# Fitting a helical minibinder to a CarD-like/TRCF domain

How can a helix, whose backbone hydrogen bonds are mostly used internally, grip an exposed β-strand surrounded by both greasy and charged side chains? This site on a CarD-like/TRCF RNAP-interacting domain-containing protein from Clostridium poses that problem to a 64-residue minibinder.

Target sequence: MLNIGEKIFISDYGAGYVKDIDDEEPSNLECKYVNIYLLLDNMNFMIPINKIENYRVRKILNKVELEVILNTIGSNSDFIEKNWNNRYRSNKIKIQSGNALKMCEVIRDLYYLQKKDMLPPGEVKILERVEGMVASEIMLAFGLNMEQALCKIRSLV

Starting binder: SKEDRQDRAFLVLMASFIEKKAKRLREVLLYKDINDDKNKKEIDRLARDVASKAMNILGLLKHR

The two are predicted to dock like this:
Amino acid sequence: MLNIGEKIFISDYGAGYVKDIDDEEPSNLECKYVNIYLLLDNMNFMIPINKIENYRVRKILNKVELEVILNTIGSNSDFIEKNWNNRYRSNKIKIQSGNALKMCEVIRDLYYLQKKDMLPPGEVKILERVEGMVASEIMLAFGLNMEQALCKIRSLV
Amino acid sequence: SKEDRQDRAFLVLMASFIEKKAKRLREVLLYKDINDDKNKKEIDRLARDVASKAMNILGLLKHR
């Protein structure tokens, strides 16, 4: 189902594109795999073709879809869980979903906490990671570099 | 099972890749000037290669 050059988002890994698809003859490895370049980590990532469906892969959103979803970051938070353990678990679930809106809700809420100097160090790392993953999708959809994509996100607050 | 053998072969391949890159990284750290820009770039690339293959191992274990 994946084609060379296809722009994709992989839950927990961020946006990237298919570099190539190995077509090896049967051997001890006996499987084809997909080489994906992941923008956030600047890494080549290999997935056996028979495991791709387990990684929660989707096509990237287009510019219009992203513009609408990014507005969430500047909106008011409905409710921010005060218990950091519950907040951490809830945010991890949203991030693992790979859903762009849910990831932007995490960014919105963590930016709010950061503004109030209420963001624990562990959640700073979460914010950096989810920010980077959304930025990587913006990079591919808008033809921007990482710095420009991060500026686009951060300008919304 | 066949799928288990394939998974093991993939994991061993990733581990072998890590071993090769870690060996080179160790050599650079031991014998090269770590303040030199060329060596800094090679160290960064090697470290990223190791991390990438480690992420691949963890990914397969989670998604197998």
């Amino acid at each position: 189902m994946l084609n060379i050059g296809e722009k994709i988002f992989i839950s927990d890994y961020g946006a990237g594109y298919v570099k190539d698809i190995d077509d090896e003859e049967p051997s001890n490895l006996e499987c084809k795999y997909v080489n994906i370049y992941l923008l956030l980590d600047n890494m080549n990532f290999m997935i056996p073709i028979n495991k791709i469906e387990n990684y929660r892969v989707r096509k990237i959103l287009n510019k219009v879809e992203l513009e609408v979803i990014l507005n969430t970051i500047g909106s008011n938070s409905d409710f921010i869980e005060k218990n950091w353990n519950n907040r951490y678990r809830s945010n991890k679930i949203k991030i693992q979903s790979g859903n762009a809106l849910k990831m932007c809700e995490v960014i919105r809420d963590l930016y709010y906490l950061q503004k109030k100097d209420m963001l624990p160090p562990g959640e700073v790392k979460i914010l950096e990671r989810v920010e980077g993953m959304v930025a990587s999708e913006i990079m591919l959809a808008f033809g921007l570099n990482m710095e420009q994509a991060l500026c686009k996100i951060r300008s919304l607050v | 099972s066949k799928e288990d053998r394939q998974d093991r072969a993939f994991l061993v391949l990733m581990a072998s890749f890590i071993e090769k890159k870690a060996k080179r990284l160790r050599e650079v750290l031991l014998y090269k000037d770590i303040n030199d820009d060329k060596n800094k770039k090679e160290i960064d690339r090697l470290a990223r290669d190791v991390a990438s293959k480690a992420m691949n191992i963890l990914g397969l274990l989670k998604h197998r």

Every structure here is predicted, and every verdict on binding is computed from those models rather than measured. Each mutant is compared with the reference, the best design so far, and all mutations are in the binder.

## S52G

In helix 2, S52G is predicted to be harmless, and the starting design remains the reference. Serine rests against target M43 and hydrogen-bonds to the N44 backbone. Glycine only grazes both, which suggests that serine's contacts contribute little.

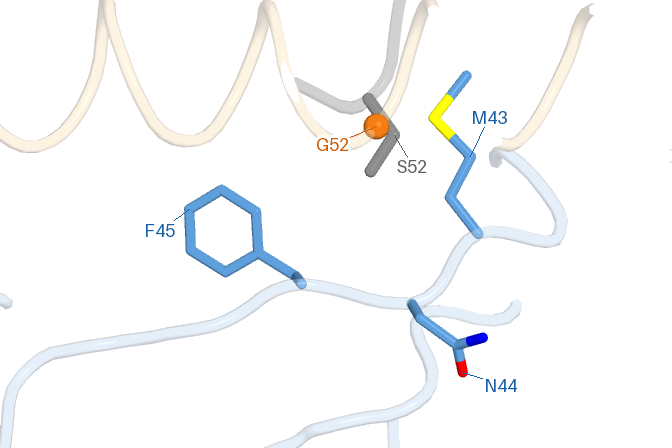
S52G beside target M43, N44 and F45, with the old side chain in gray, the new residue in orange and the target in blue. Only one of the repeated predictions is pictured each time, with dashes for its possible hydrogen bonds; the text goes by what most predictions agree on, which may be fewer bonds.

## S52D

S52D ranks better and becomes the reference. Aspartate keeps serine's contacts and adds packing against target N44, which may explain the gain. Meanwhile, binder R48 loses its bond to the target D41 backbone, and binder M55 leaves target Y13 and F45.

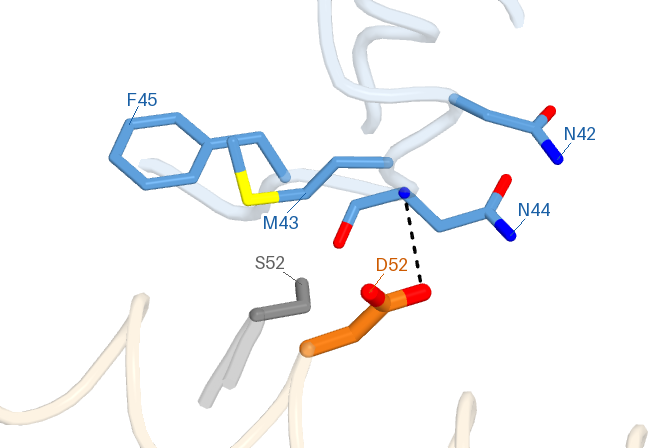
S52D with target N42, M43, N44 and F45.

## M14W

M14W, in helix 1, leaves predicted binding about the same and is not kept. Methionine touches target M46, while tryptophan also reaches P48. Losses elsewhere, including binder F10's contact with target M46, may offset the extra reach.

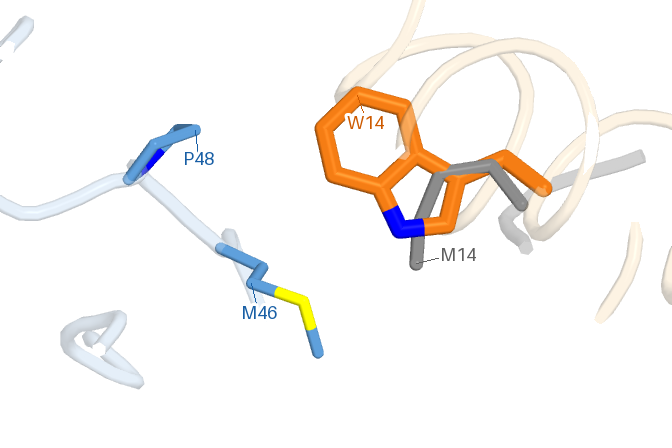
M14W with target M46 and P48.

## D52F

D52F is predicted to impair binding. Aspartate's hydrogen bond to target N44 is impossible for a phenyl ring, and the mutant cannot be placed reliably. A bulky nonpolar group probably suits this exposed backbone poorly.

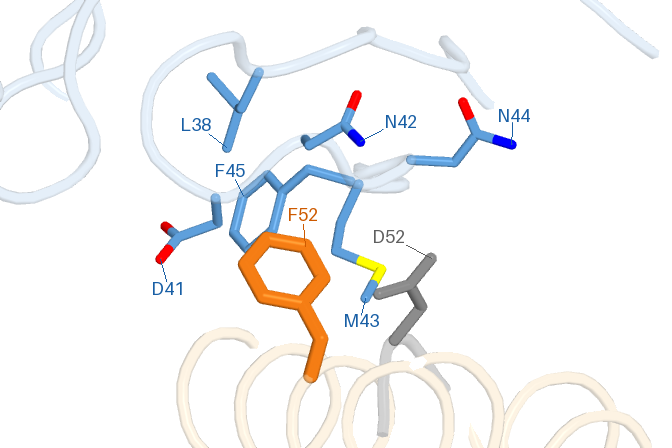
D52F near target L38 and D41 through F45.

## F17D

The helix 1 mutant F17D ranks worse. F17 has no consistent target partner in the reference, so lost contacts do not explain the mutant's uncertain placement. Nearby target glutamates may repel the new carboxylate.

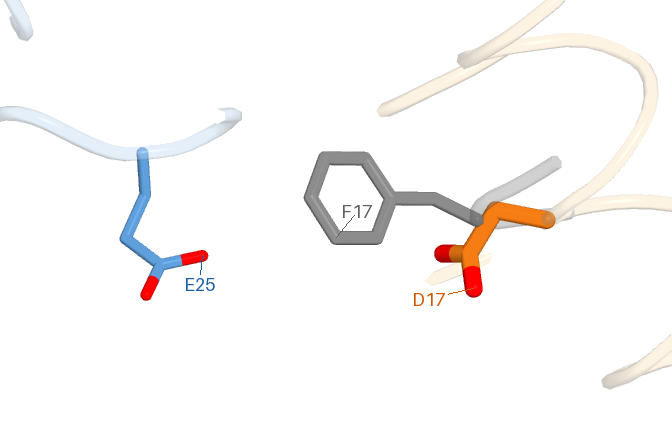
F17D with target E25.

## K53E

K53E, in helix 2, is predicted to be very harmful. Lysine only brushes target M46, yet glutamate leaves the binder without a dependable pose. That faint contact cannot explain the loss, though a second negative charge beside binder D52 might.

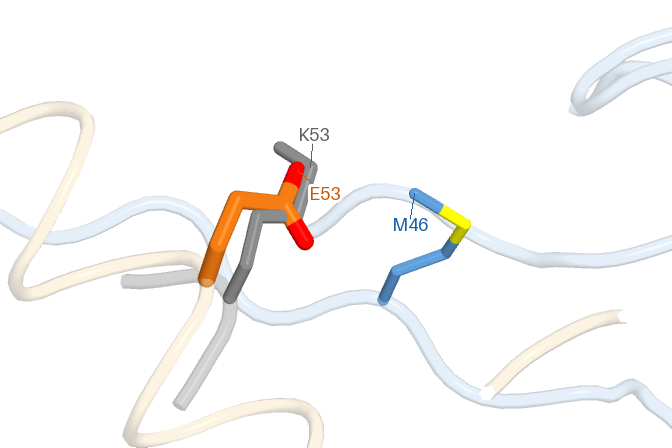
K53E with target M46.

## N56S

N56S is predicted to bind much more tightly, and joins S52D in the reference. Asparagine, in helix 2, lies against target F45 and M46 and hydrogen-bonds to the M46 backbone. Serine gives up F45 but keeps both interactions with M46.

The shorter side chain may let the helices settle closer. Binder F10 gains target C31, binder K53 now packs against target M46, and binder L13 trades target L29 for Y33.

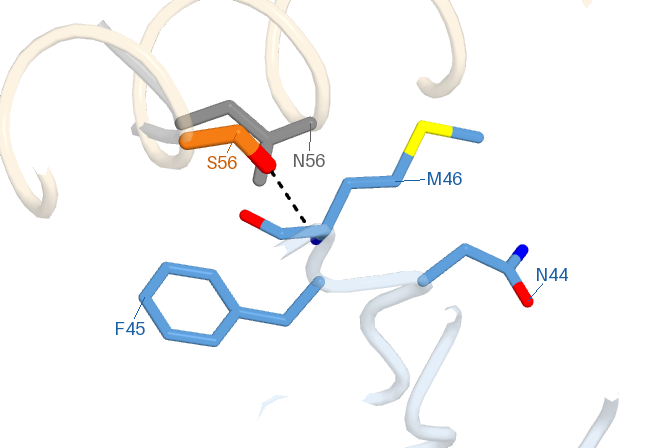
N56S with target N44, F45 and M46.

## G59W

Further along helix 2, G59W ranks far worse. Glycine's backbone hydrogen-bonds to target Y55, whereas the tryptophan mutant yields no convincing complex. Such a close backbone approach probably leaves no room for an indole ring.

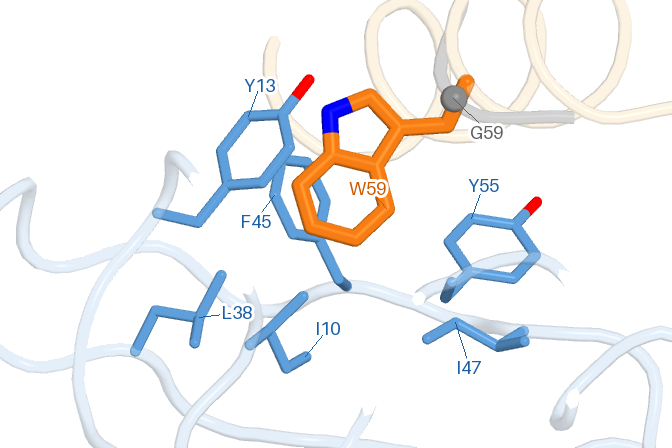
G59W among target Y13, F45, I47 and Y55.

## D52I

D52I is predicted to impair binding severely. Isoleucine touches target D41, M43, N44 and F45 but loses aspartate's hydrogen bond to N44. Binder M55 and S56 also lose their packing against target M43 and M46, respectively. The branched hydrophobe seems to gain its contacts by unseating its neighbors.

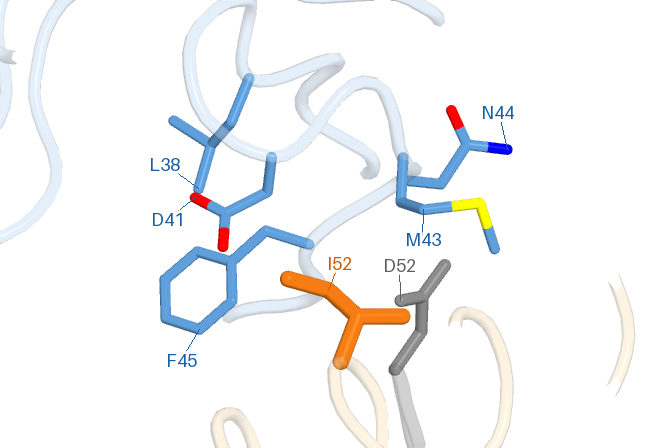
D52I with target L38, D41, M43, N44 and F45.

## L13N

The L13N mutant is predicted to bind far more weakly. From helix 1, leucine covers target C31 and Y33, while asparagine leaves the binder's position unresolved. A polar amide, costly to pull out of water, is probably a poor match for this nonpolar patch.

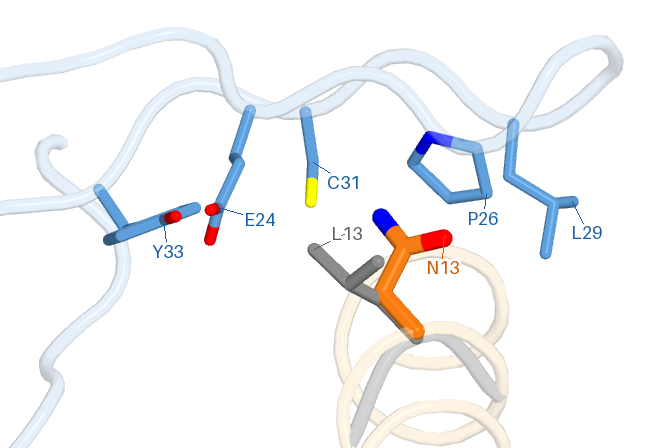
L13N, laid onto the earlier design's pose, with target E24, P26, L29, C31 and Y33.

## F17R

F17R ranks level with the reference, so phenylalanine stays. Its packing against target E24 in this reference gives way to an arginine salt bridge, while binder F10 loses target C31. Together with F17D, this suggests that the acidic surroundings tolerate positive charge better than negative.

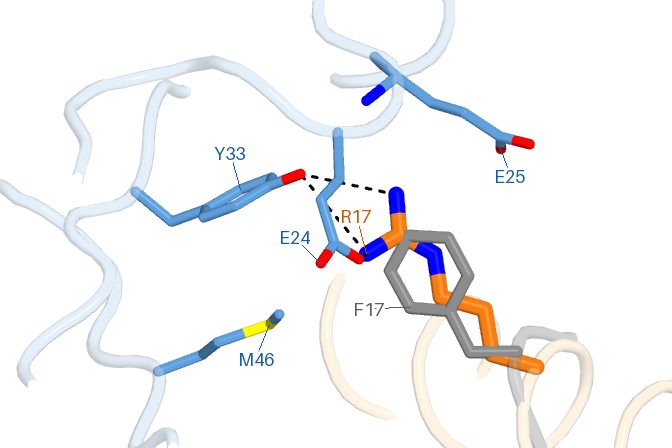
F17R with target E24, E25, Y33 and M46.

## S56M

S56M is predicted to be strongly harmful. It removes the hydroxyl that bonds to the target M46 backbone, and no reliable arrangement emerges. Methionine probably crowds a gap where serine already fares better than asparagine.

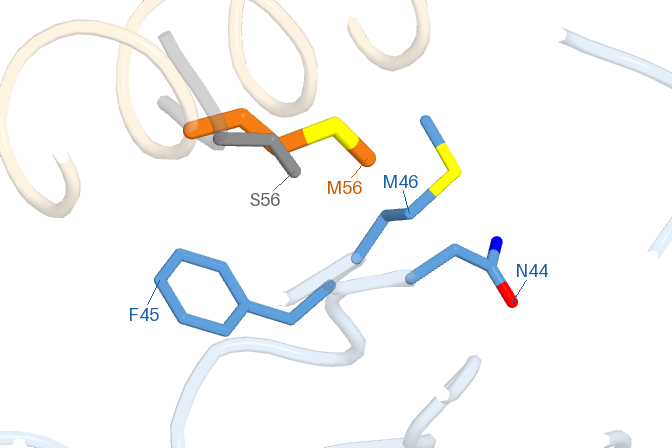
S56M with target N44, F45 and M46.

## K53H

K53H is predicted to improve binding and is carried forward with S52D and N56S. Histidine keeps lysine's contact with target M46, and binder F17 now reaches that methionine too. The compact ring may help both helices close around it.

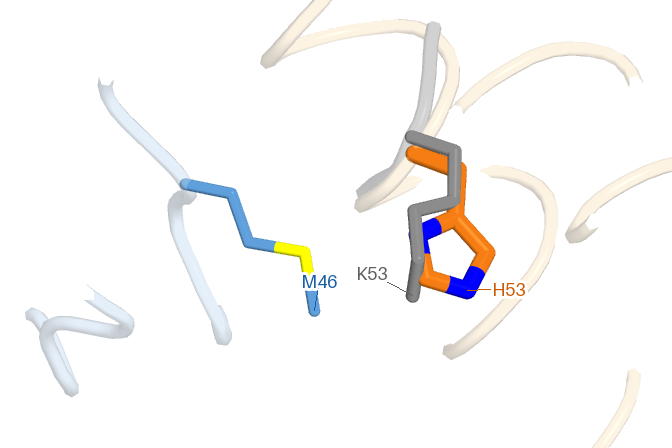
K53H with target M46.

## H63M

At the end of helix 2, H63M ranks worse. Methionine preserves the backbone hydrogen bond to target N54 and the packing against N54 and Y55, but misses Y13. Histidine's flat ring may fit the two tyrosines better.

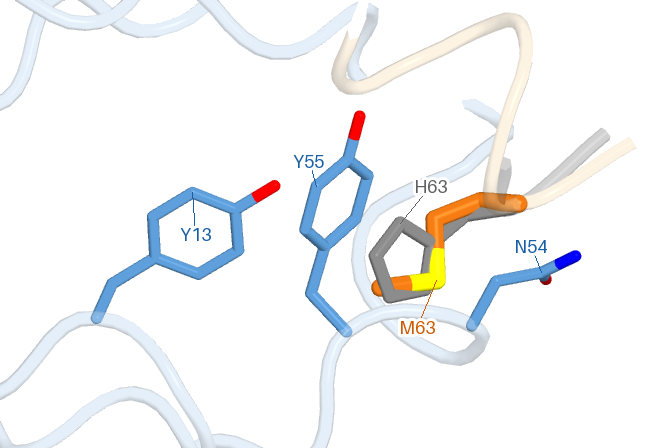
H63M with target Y13, N54 and Y55.

## R64E

Weaker binding is predicted for R64E, at the binder's C-terminus. Arginine only skims target K51 and N54, while glutamate gains a hydrogen bond to K51 through its own backbone. These contacts do not explain the decline.

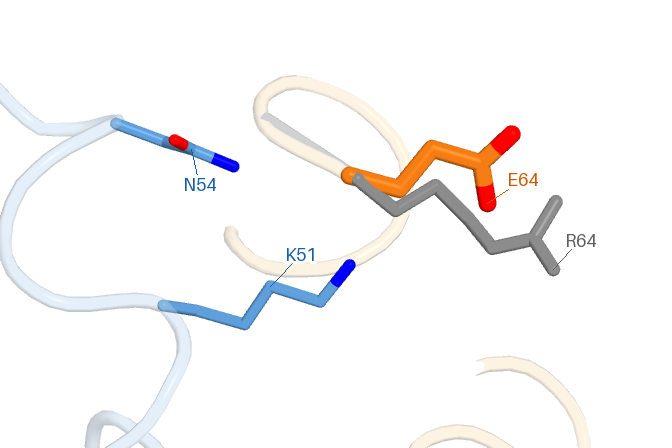
R64E with target K51 and N54.

## L60V

The helix 2 mutant L60V ranks far worse. Leucine spans target P48 and K51, and its backbone bonds to Y55. Valine retains only P48, and binder H63 loses its bond to target N54. Shorter and less suited to helices, valine may loosen this whole end.

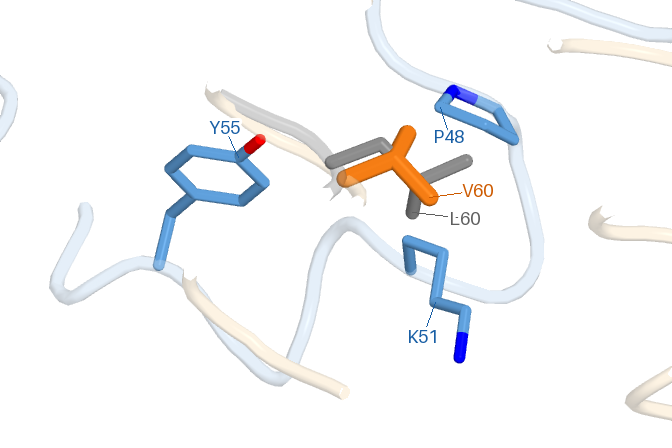
L60V with target P48, K51 and Y55.

## G59A

G59A is predicted to impair binding greatly. Alanine touches target F45, but glycine's backbone bond to Y55 disappears, as does the salt bridge from binder K62 to target D12. Even one methyl group appears enough to push the helix away.

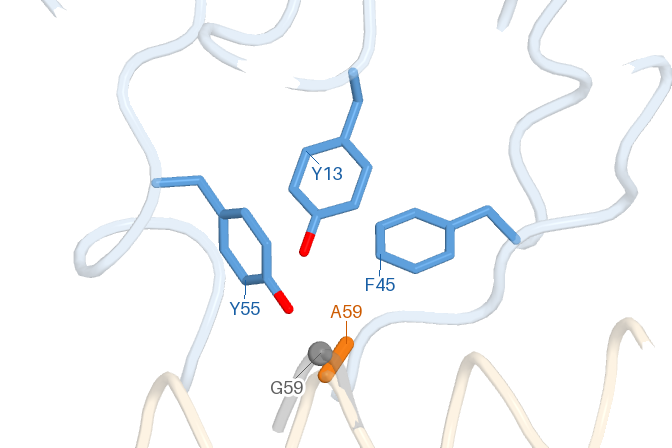
G59A with target Y13, F45 and Y55.

## The resulting design

The best design combines S52D, K53H and N56S. It ranks far better than the start, and its interface is predicted with confidence.

Final binder: SKEDRQDRAFLVLMASFIEKKAKRLREVLLYKDINDDKNKKEIDRLARDVADHAMSILGLLKHR

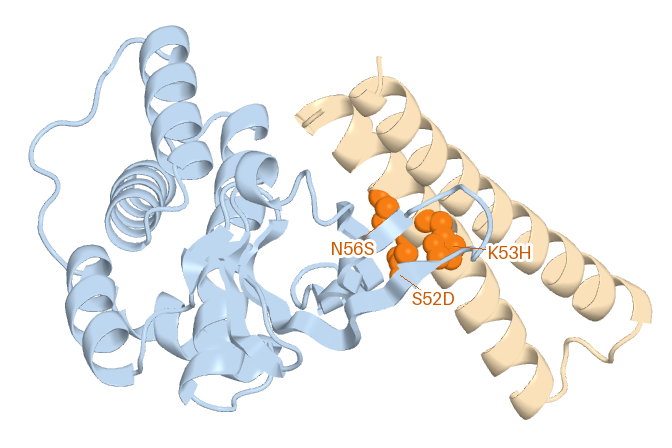
The final complex, with the target in pale blue, the binder in pale orange and the side chains changed by S52D, K53H and N56S as orange spheres.

## What this target wants from a binder

The predictions favor short polar side chains where helix 2 meets the target strand: aspartate at binder position 52 for the backbone of target N44, and serine at 56 for that of target M46. Larger hydrophobes fare poorly at both.

Around these hydrogen bonds, the models favor close packing. Binder F10, M14, F17 and H53 surround target M46, while binder L13 covers target C31 and Y33. Position 14 tolerates tryptophan and 17 tolerates arginine, but acids at 17 or 53 and a polar amide at 13 are disfavored.

Toward the end of helix 2, the preferred residues are glycine at 59 for a close approach to target Y55, leucine at 60 for reach, and histidine at 63 against the target's tyrosines. Salt bridges flank the modelled interface, from binder E3 and D7 to target K51 and from binder K62 to target D12, though no mutant tests them directly.